Interviewer: The target is a bacterial DUF2283 domain-containing protein: MRIEYDPEANALYIRFRDTKPADNIDIQDGLTVDLDDQKRLIGIEILDLSHRLPPDTLATITLQNLLTSTS

The starting nanobody, numbered sequentially rather than by an antibody scheme, is: QVQLVESGGGLVRPGGSLRLSCAASGSSISDYRMGWYRQAPGKQRELVARITDLGNTHYADSVKGRFTISRDNAKNAVYLQMNSLKPEDTAVYYCNARDLGPISVSYWGQGTQVTVSS

Predicted starting complex, target first:
Amino acid sequence: MRIEYDPEANALYIRFRDTKPADNIDIQDGLTVDLDDQKRLIGIEILDLSHRLPPDTLATITLQNLLTSTS
Amino acid sequence: QVQLVESGGGLVRPGGSLRLSCAASGSSISDYRMGWYRQAPGKQRELVARITDLGNTHYADSVKGRFTISRDNAKNAVYLQMNSLKPEDTAVYYCNARDLGPISVSYWGQGTQVTVSS
């Protein structure tokens, strides 16, 4: 899983699969889910991110991993 | 590598229309998410519209119903049709391309000035 923030575009992408989207589904205006051709989750796009979140939310990102993957 | 060049800006009276064009070169934009941003003097750059590689669109609330983003992958171009223009639409408009492939890359044009004034 990769979290990508573009500060110049003010856009966030959460990527679960590295494949080309076959469909884009809007959950809300500016919140879009990307699916592959088997309807599996590719990623989530959040536009205009700084205006959607409380102040200082982007100053820190905390990841809590309840599962450890084996390499 | 994508180079982006905006055109179609200018001076227009309130209520008028303009069509901005973004010509891309270096690579095909067919797999890119394309957007238009604007920046007025003394303000932060803001998203105006975004269109995915599949044609899904998003608009800022301030432009909904007045602006339309479109793309023509055969011409390697993106457009912004701006209708019912207001003085608050005055800004430099920038074209943006985001590649959300395995390595996320973003490209920007030089901007085109839009001035809405009587």

Designer: All structures here are computed rather than measured, so every effect on binding is a prediction.

Interviewer: Does p.Arg50Gly/p.Asn56Thr/p.Arg98Lys make this nanobody a weaker binder?

Designer: Yes, far weaker in the prediction, so the starting design remains the running best. In its CDR2, Arg50 hydrogen-bonds to target Thr32 and rests against target Leu47, while Asn56 hydrogen-bonds to target Asp26. Both Arg50 and CDR3's Arg98 form salt bridges with target Glu45. The mutant cannot be placed reliably on the target, so its contacts are unknown, and no single mutation can be blamed.

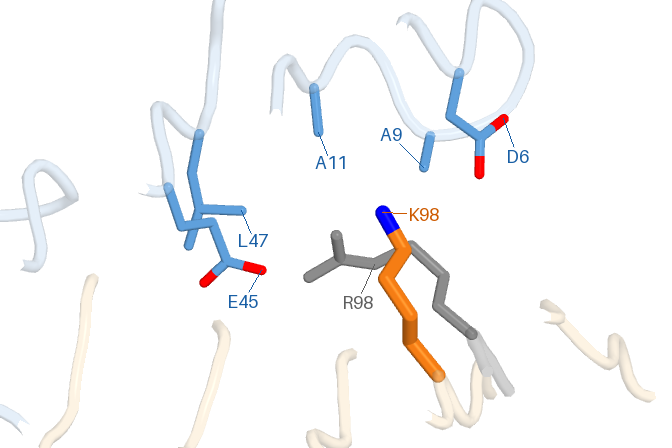
The p.Arg98Lys site, with the old side chain gray, the new one orange, and target residues including Asp6 and Glu45 blue. Throughout, dashed lines are the polar contacts of just the one model drawn; the text goes by what most predictions agree on, which may be fewer bonds.

Interviewer: Does binding survive p.Asp53Glu intact?

Designer: Yes, and it is predicted to improve, making this the running best. In CDR2, Asp53 only grazes target Lys20, whereas Glu53 lies against target Pro21. The extra methylene plausibly supplies the reach for that packing, which seems to outweigh bringing a negative charge near target Asp34.

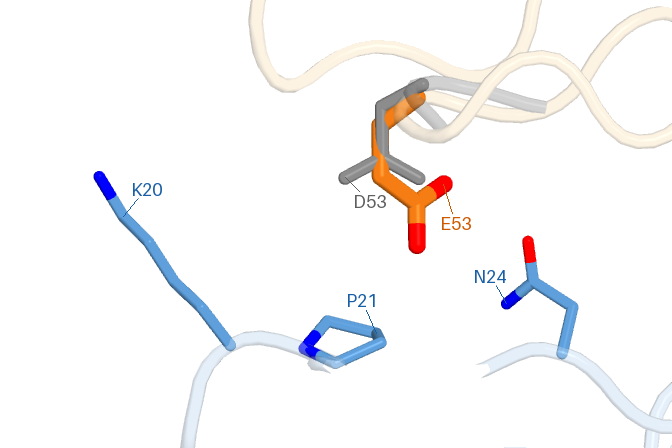
The p.Asp53Glu site with target Lys20, Pro21 and Asn24.

Interviewer: Would p.His58Tyr/p.Asp99Tyr/p.Pro102Asp tighten or loosen the grip?

Designer: Tighten it, by prediction, and all three carry forward. CDR2's Tyr58 covers target Asp29, Gly30 and Leu47 as histidine does, but without its hydrogen bonds. In CDR3, position 99 has no lasting contact either way, and Asp102 gives up a backbone hydrogen bond to target Arg2 while approaching the like-charged target Glu4. These contacts do not explain the gain.

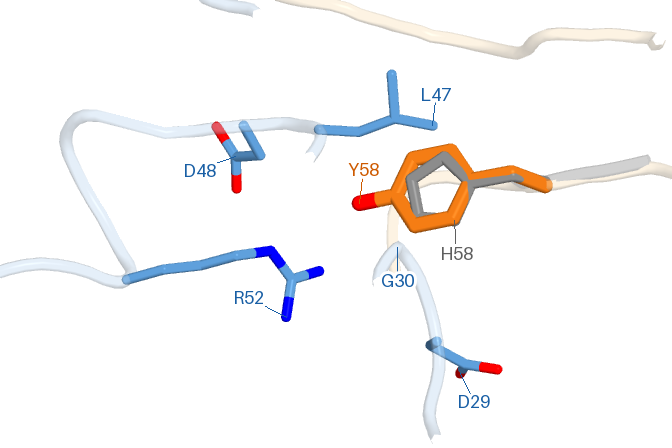
The p.His58Tyr site with target Asp29, Gly30 and Leu47.

Interviewer: Might p.Asp31Glu/p.Thr52Leu/p.Asp102His make it a weaker binder?

Designer: Yes, much weaker as modelled, so the running best stands. CDR1's Glu31 keeps the salt bridge to target Lys20, and CDR3's His102 regains the backbone bond to target Arg2. In CDR2, however, Leu52 cannot replace threonine's hydrogen bond to target Asn24, and its neighbours Leu54 and Asn56 lose some packing. A bulkier residue may unsettle that loop, though its effect is not isolated.

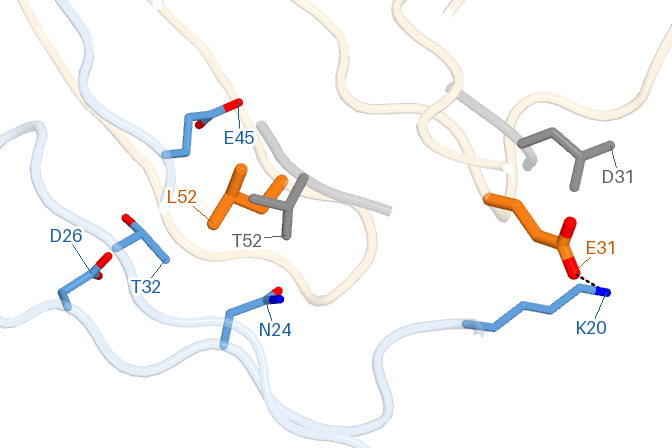
The p.Asp31Glu/p.Thr52Leu sites with target Lys20, Asn24 and Asp26.

Interviewer: Does binding come through p.Leu54His/p.Asn56Thr intact?

Designer: No, it is predicted to weaken, and this CDR2 pair is dropped. His54 still lies along target Pro21 through Asn24 and adds a hydrogen bond to the Pro21 backbone. Thr56 bonds to the backbone of target Asn24, but loses asparagine's packing there and its bond to target Asp26. The new bonds may not repay those losses and the cost of burying a more polar side chain at 54.

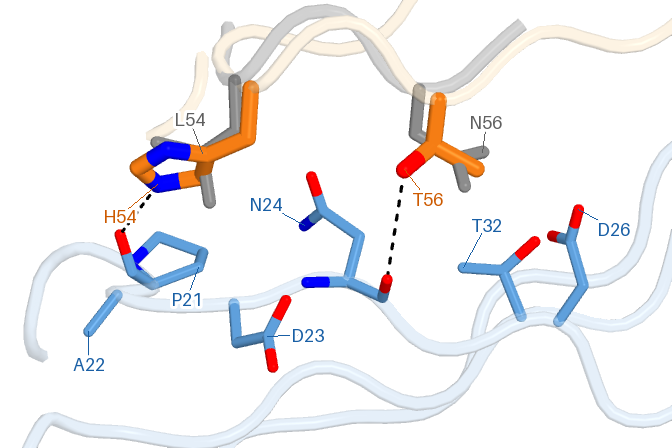
The p.Leu54His/p.Asn56Thr sites with target Pro21, Asn24 and Asp26.

Interviewer: Would p.Glu53Tyr/p.Asp102Gly/p.Ser106Tyr tighten or loosen the hold?

Designer: Loosen it greatly, in the prediction, so none is kept. CDR2's Tyr53 gains a hydrogen bond to the backbone of target Pro21, but the binder's Leu54 comes away from target Pro21 and Ala22. In CDR3, Gly102 makes little contact, and Tyr106 merely leans on target Asp6, where serine forms a hydrogen bond. The large rings may cost better contacts than they add.

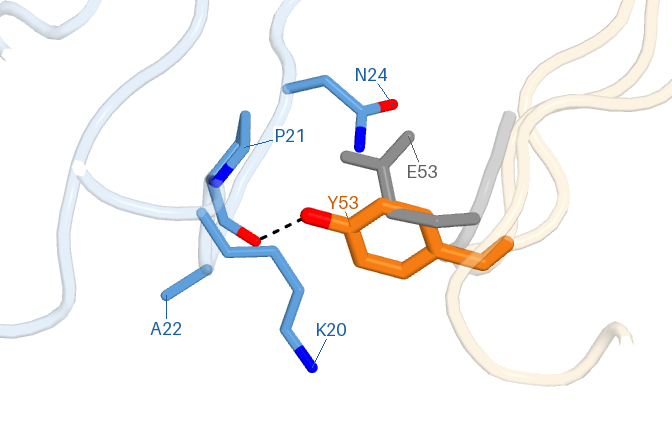
The p.Glu53Tyr site with target Pro21, Ala22 and Asn24.

Interviewer: Can you tell me if p.Arg98Lys/p.Ile103Phe makes it a weaker binder?

Designer: Not weaker; predicted stronger, in fact, and this CDR3 mutant becomes the running best. Lys98 moves its salt bridge from target Glu45 to Asp6, and the binder's Ser106 gains a backbone hydrogen bond to that aspartate. Phe103 keeps the backbone bond to target Glu4 and the packing against target Tyr13, though it no longer packs against Glu4. With binder Arg33 and Arg50 already serving Glu45, the charge may be better spent on Asp6, and an aromatic ring may suit Tyr13. Either mutation could be responsible.

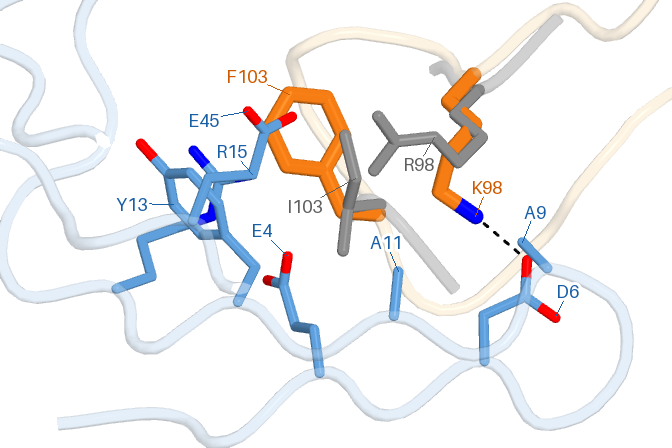
The p.Arg98Lys/p.Ile103Phe sites with target Glu4, Asp6, Tyr13 and Glu45.

Interviewer: Does binding survive p.Arg33Glu/p.Gly101Ala/p.Ser106Arg intact?

Designer: No, computed binding weakens sharply, and the running best stays. CDR1's Arg33 pairs with target Asp34 and Glu45, whereas Glu33 loses those salt bridges and sets a negative charge beside Glu45. In CDR3, Ala101 stays marginal and Arg106 trades hydrogen bonds for a salt bridge with target Asp6. Reversing a charge at an acidic patch is the likeliest cause, although it is not tested alone.

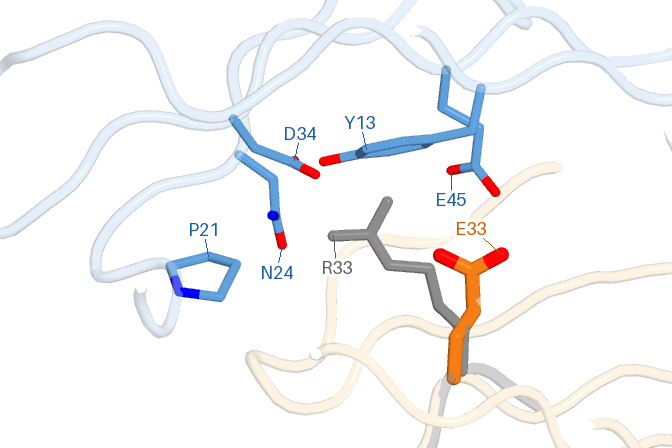
The p.Arg33Glu site with target Asp34 and Glu45.

Interviewer: Would p.Ser30Tyr tighten or loosen the grip?

Designer: Neither, likely: predicted binding is about the same, so serine stays. Ser30 in CDR1 has no stable contact, while Tyr30 lies against target Lys20 and hydrogen-bonds to it. Holding a flexible lysine still may cost about as much as the contact earns.

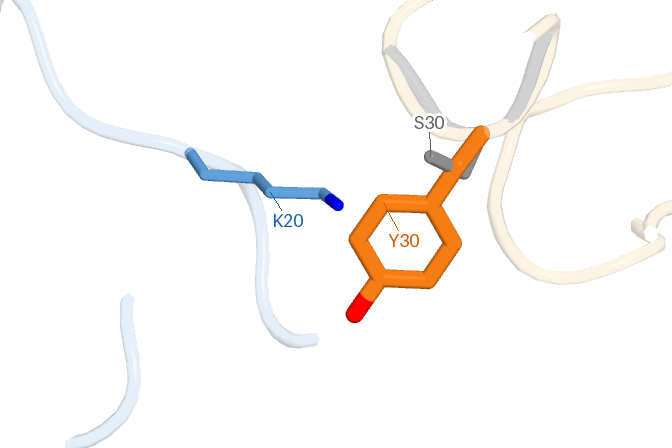
The p.Ser30Tyr site with target Lys20.

Interviewer: I wonder whether p.Asn56Lys makes it a weaker binder.

Designer: Not weaker, just about equivalent as modelled, and it is not adopted. CDR2's Lys56 rests on target Asn24 and Asp26 but loses the hydrogen bond to Asp26, with no salt bridge in its place. An opposite charge nearby does not guarantee an ion pair.

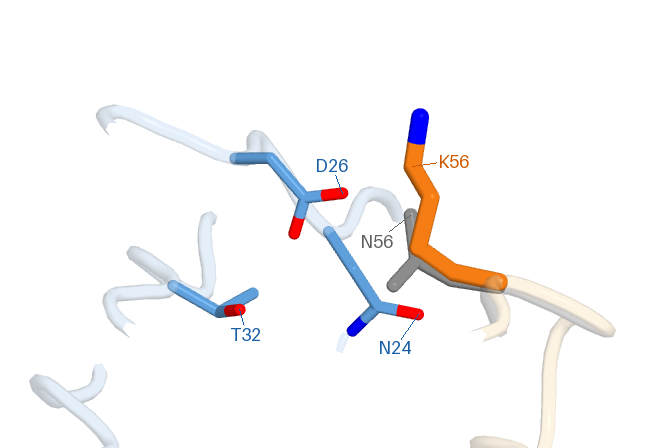
The p.Asn56Lys site with target Asn24, Asp26 and Thr32.

Interviewer: Does binding withstand p.Asp31Ser/p.Tyr58Leu/p.Lys98Leu?

Designer: No, it is predicted to weaken greatly, so the mutant is set aside. CDR1's Ser31 loses the salt bridge to target Lys20, and CDR3's Leu98 loses the one to target Asp6. CDR2's Leu58 touches the same residues as tyrosine. The lost charge pairs plausibly outweigh new contacts made by binder residues 100 to 102.

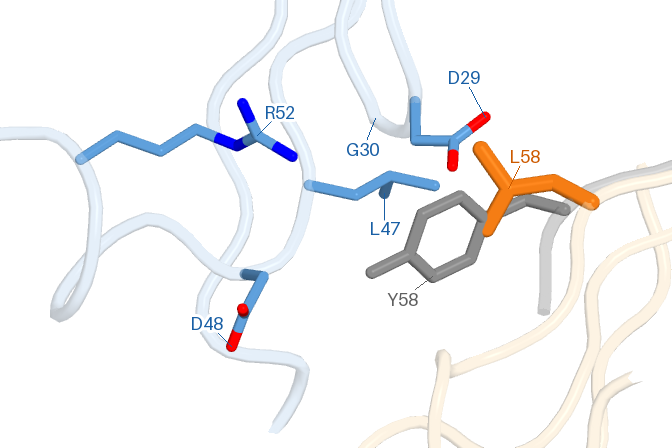
The p.Tyr58Leu site with target Asp29, Gly30 and Leu47.

Interviewer: Would p.Leu54Phe/p.Phe103Tyr/p.Val105Phe tighten or loosen the hold?

Designer: Loosen it, by a large predicted margin, so nothing carries forward. In CDR3, Tyr103 packs more widely and hydrogen-bonds to target Glu45, while Phe105 finds no steady partner. CDR2's Phe54 covers the same stretch as leucine, but neighbouring Glu53 loses its packing against target Pro21 and a hydrogen bond it makes to target Asn24 in the running best. Crowding in CDR2 is one possible explanation.

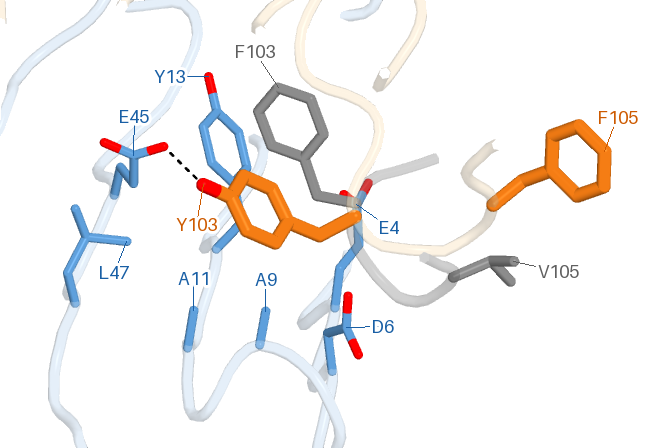
The p.Phe103Tyr/p.Val105Phe sites with target Glu4, Asp6, Tyr13 and Glu45.

Interviewer: Does p.Lys98Met make it a weaker binder?

Designer: Yes, weaker in the prediction, so lysine stays in CDR3. Methionine still touches target Asp6 but cannot form the salt bridge, and binder Ser106 loses its backbone bond there, although binder Phe103 gains packing. Because methionine is similar in size but neutral, this single mutation suggests that the charge matters.

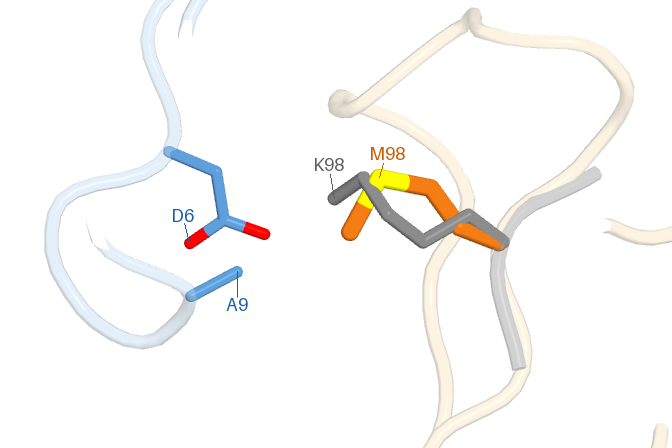
The p.Lys98Met site with target Asp6 and Ala9.

Interviewer: Does binding survive p.Leu54Pro/p.Phe103Asn/p.Ser104Thr intact?

Designer: No, modelled binding weakens, and the running best is unchanged. CDR2's Pro54 loses leucine's contact with target Pro21 and Asp23. In CDR3, Asn103 adds a hydrogen bond to target Glu4 but offers target Tyr13 no ring, while Thr104 sits against Glu4 as serine does. Reduced nonpolar contact in both loops could account for the decline.

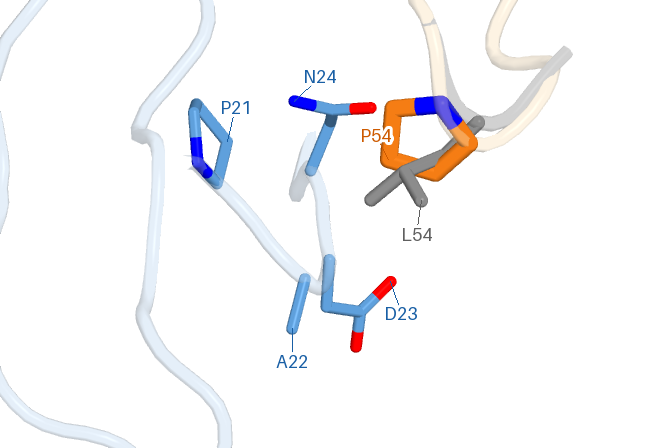
The p.Leu54Pro site with target Pro21 through Asn24.

Interviewer: Would p.Ser30Ala/p.Leu54Phe/p.Lys98Tyr tighten or loosen the grip?

Designer: Loosen it substantially, by prediction, so these are left behind. CDR1's Ala30, like serine, has no lasting contact. CDR3's Tyr98 exchanges the salt bridge with target Asp6 for a hydrogen bond to target Glu4. CDR2's Phe54 keeps leucine's contacts, but binder Glu53 again loses target Pro21 and Asn24. Both lost charge and added bulk may contribute.

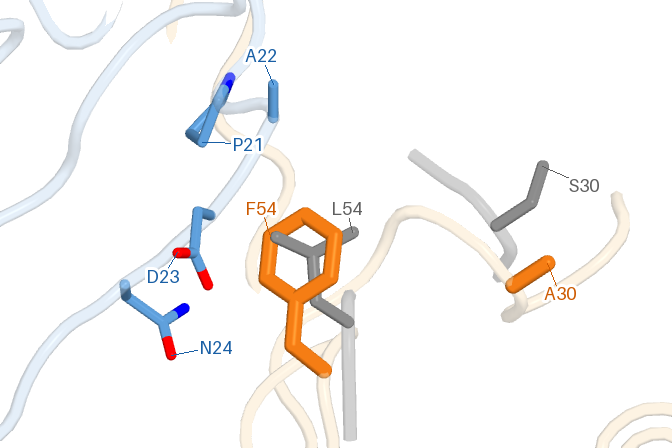
The p.Ser30Ala/p.Leu54Phe sites with target Pro21 through Asn24.

Interviewer: Might p.Lys98Tyr/p.Ser104His make it a weaker binder?

Designer: Yes, it is expected to be weaker, and neither CDR3 mutation is kept. Tyr98 hydrogen-bonds to target Glu45 this time, and His104 preserves the contact with target Glu4. Target Asp6 loses both its salt bridge and its bond to the backbone of binder Ser106, as it does with methionine at 98, which again points to the missing charge.

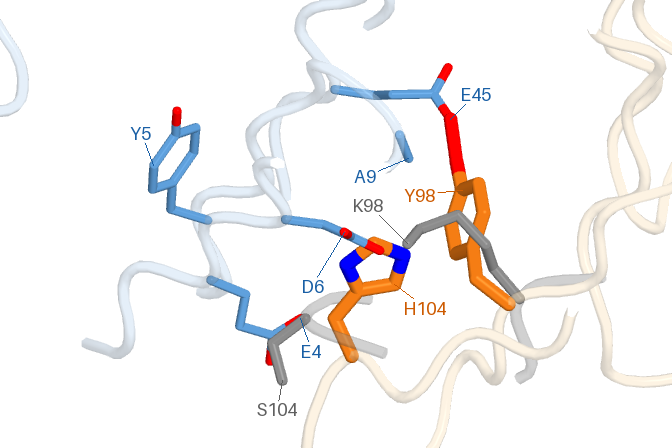
The p.Lys98Tyr/p.Ser104His sites with target Glu4, Asp6 and Glu45.

Interviewer: Does binding come through p.Thr57His intact?

Designer: Yes, intact and about the same in the prediction, so threonine stays. Either side chain at this CDR2 position only brushes target Asp26, which probably leaves little to gain or lose.

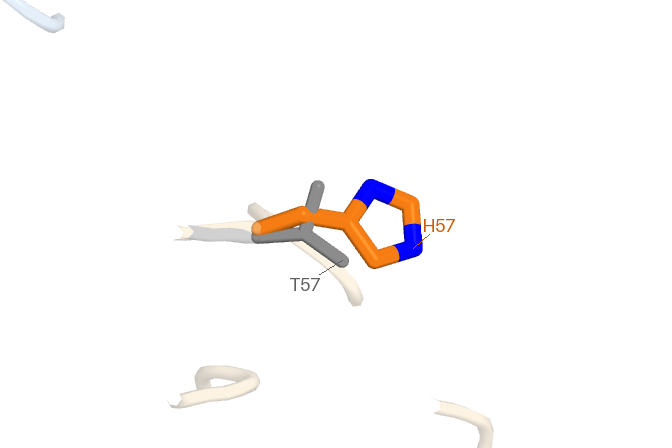
The p.Thr57His site, with no target residue close enough to draw.

Interviewer: Which design comes out best overall?

Designer: The one carrying p.Asp53Glu/p.His58Tyr/p.Arg98Lys/p.Asp99Tyr/p.Pro102Asp/p.Ile103Phe. It is predicted to bind far better than the start, with a confidently modelled interface. Its sequence is: QVQLVESGGGLVRPGGSLRLSCAASGSSISDYRMGWYRQAPGKQRELVARITELGNTYYADSVKGRFTISRDNAKNAVYLQMNSLKPEDTAVYYCNAKYLGDFSVSYWGQGTQVTVSS

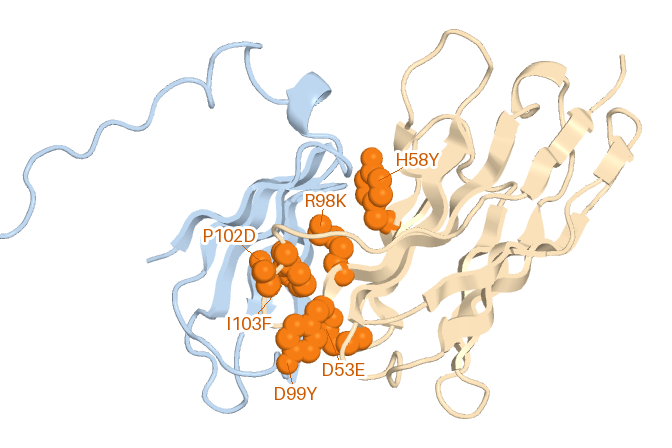
The whole final complex, with the target pale blue, the binder pale orange, and side chains that differ from the start as orange spheres.

Interviewer: What does this target want from a binder?

Designer: The predictions favor positive side chains facing its acidic strands: binder Arg33 at target Asp34 and Glu45, Arg50 at target Glu45, and Lys98 at target Asp6. Of these, only position 98 is tested alone. Binder Asp31 supplies the opposite pairing with target Lys20.

In CDR2, they favor glutamate's reach at 53, leucine at 54 along target Pro21 through Asn24, and a small hydrogen-bonding threonine at 52. Binder Tyr58 covers target Asp29, Gly30 and Leu47. In CDR3, they favor a nonpolar ring at 103 against target Tyr13 and serine at 106 bonding to target Asp6. Apart from Glu53, these preferences are inferred from combined mutations. Framework Tyr37 and Trp108, never varied, hold the target loop at Glu8 and Ala9.

The predictions argue against removing or reversing the paired charges, putting bulky residues at binder positions 52 to 54 or 106, and counting on an extra contact alone to improve binding.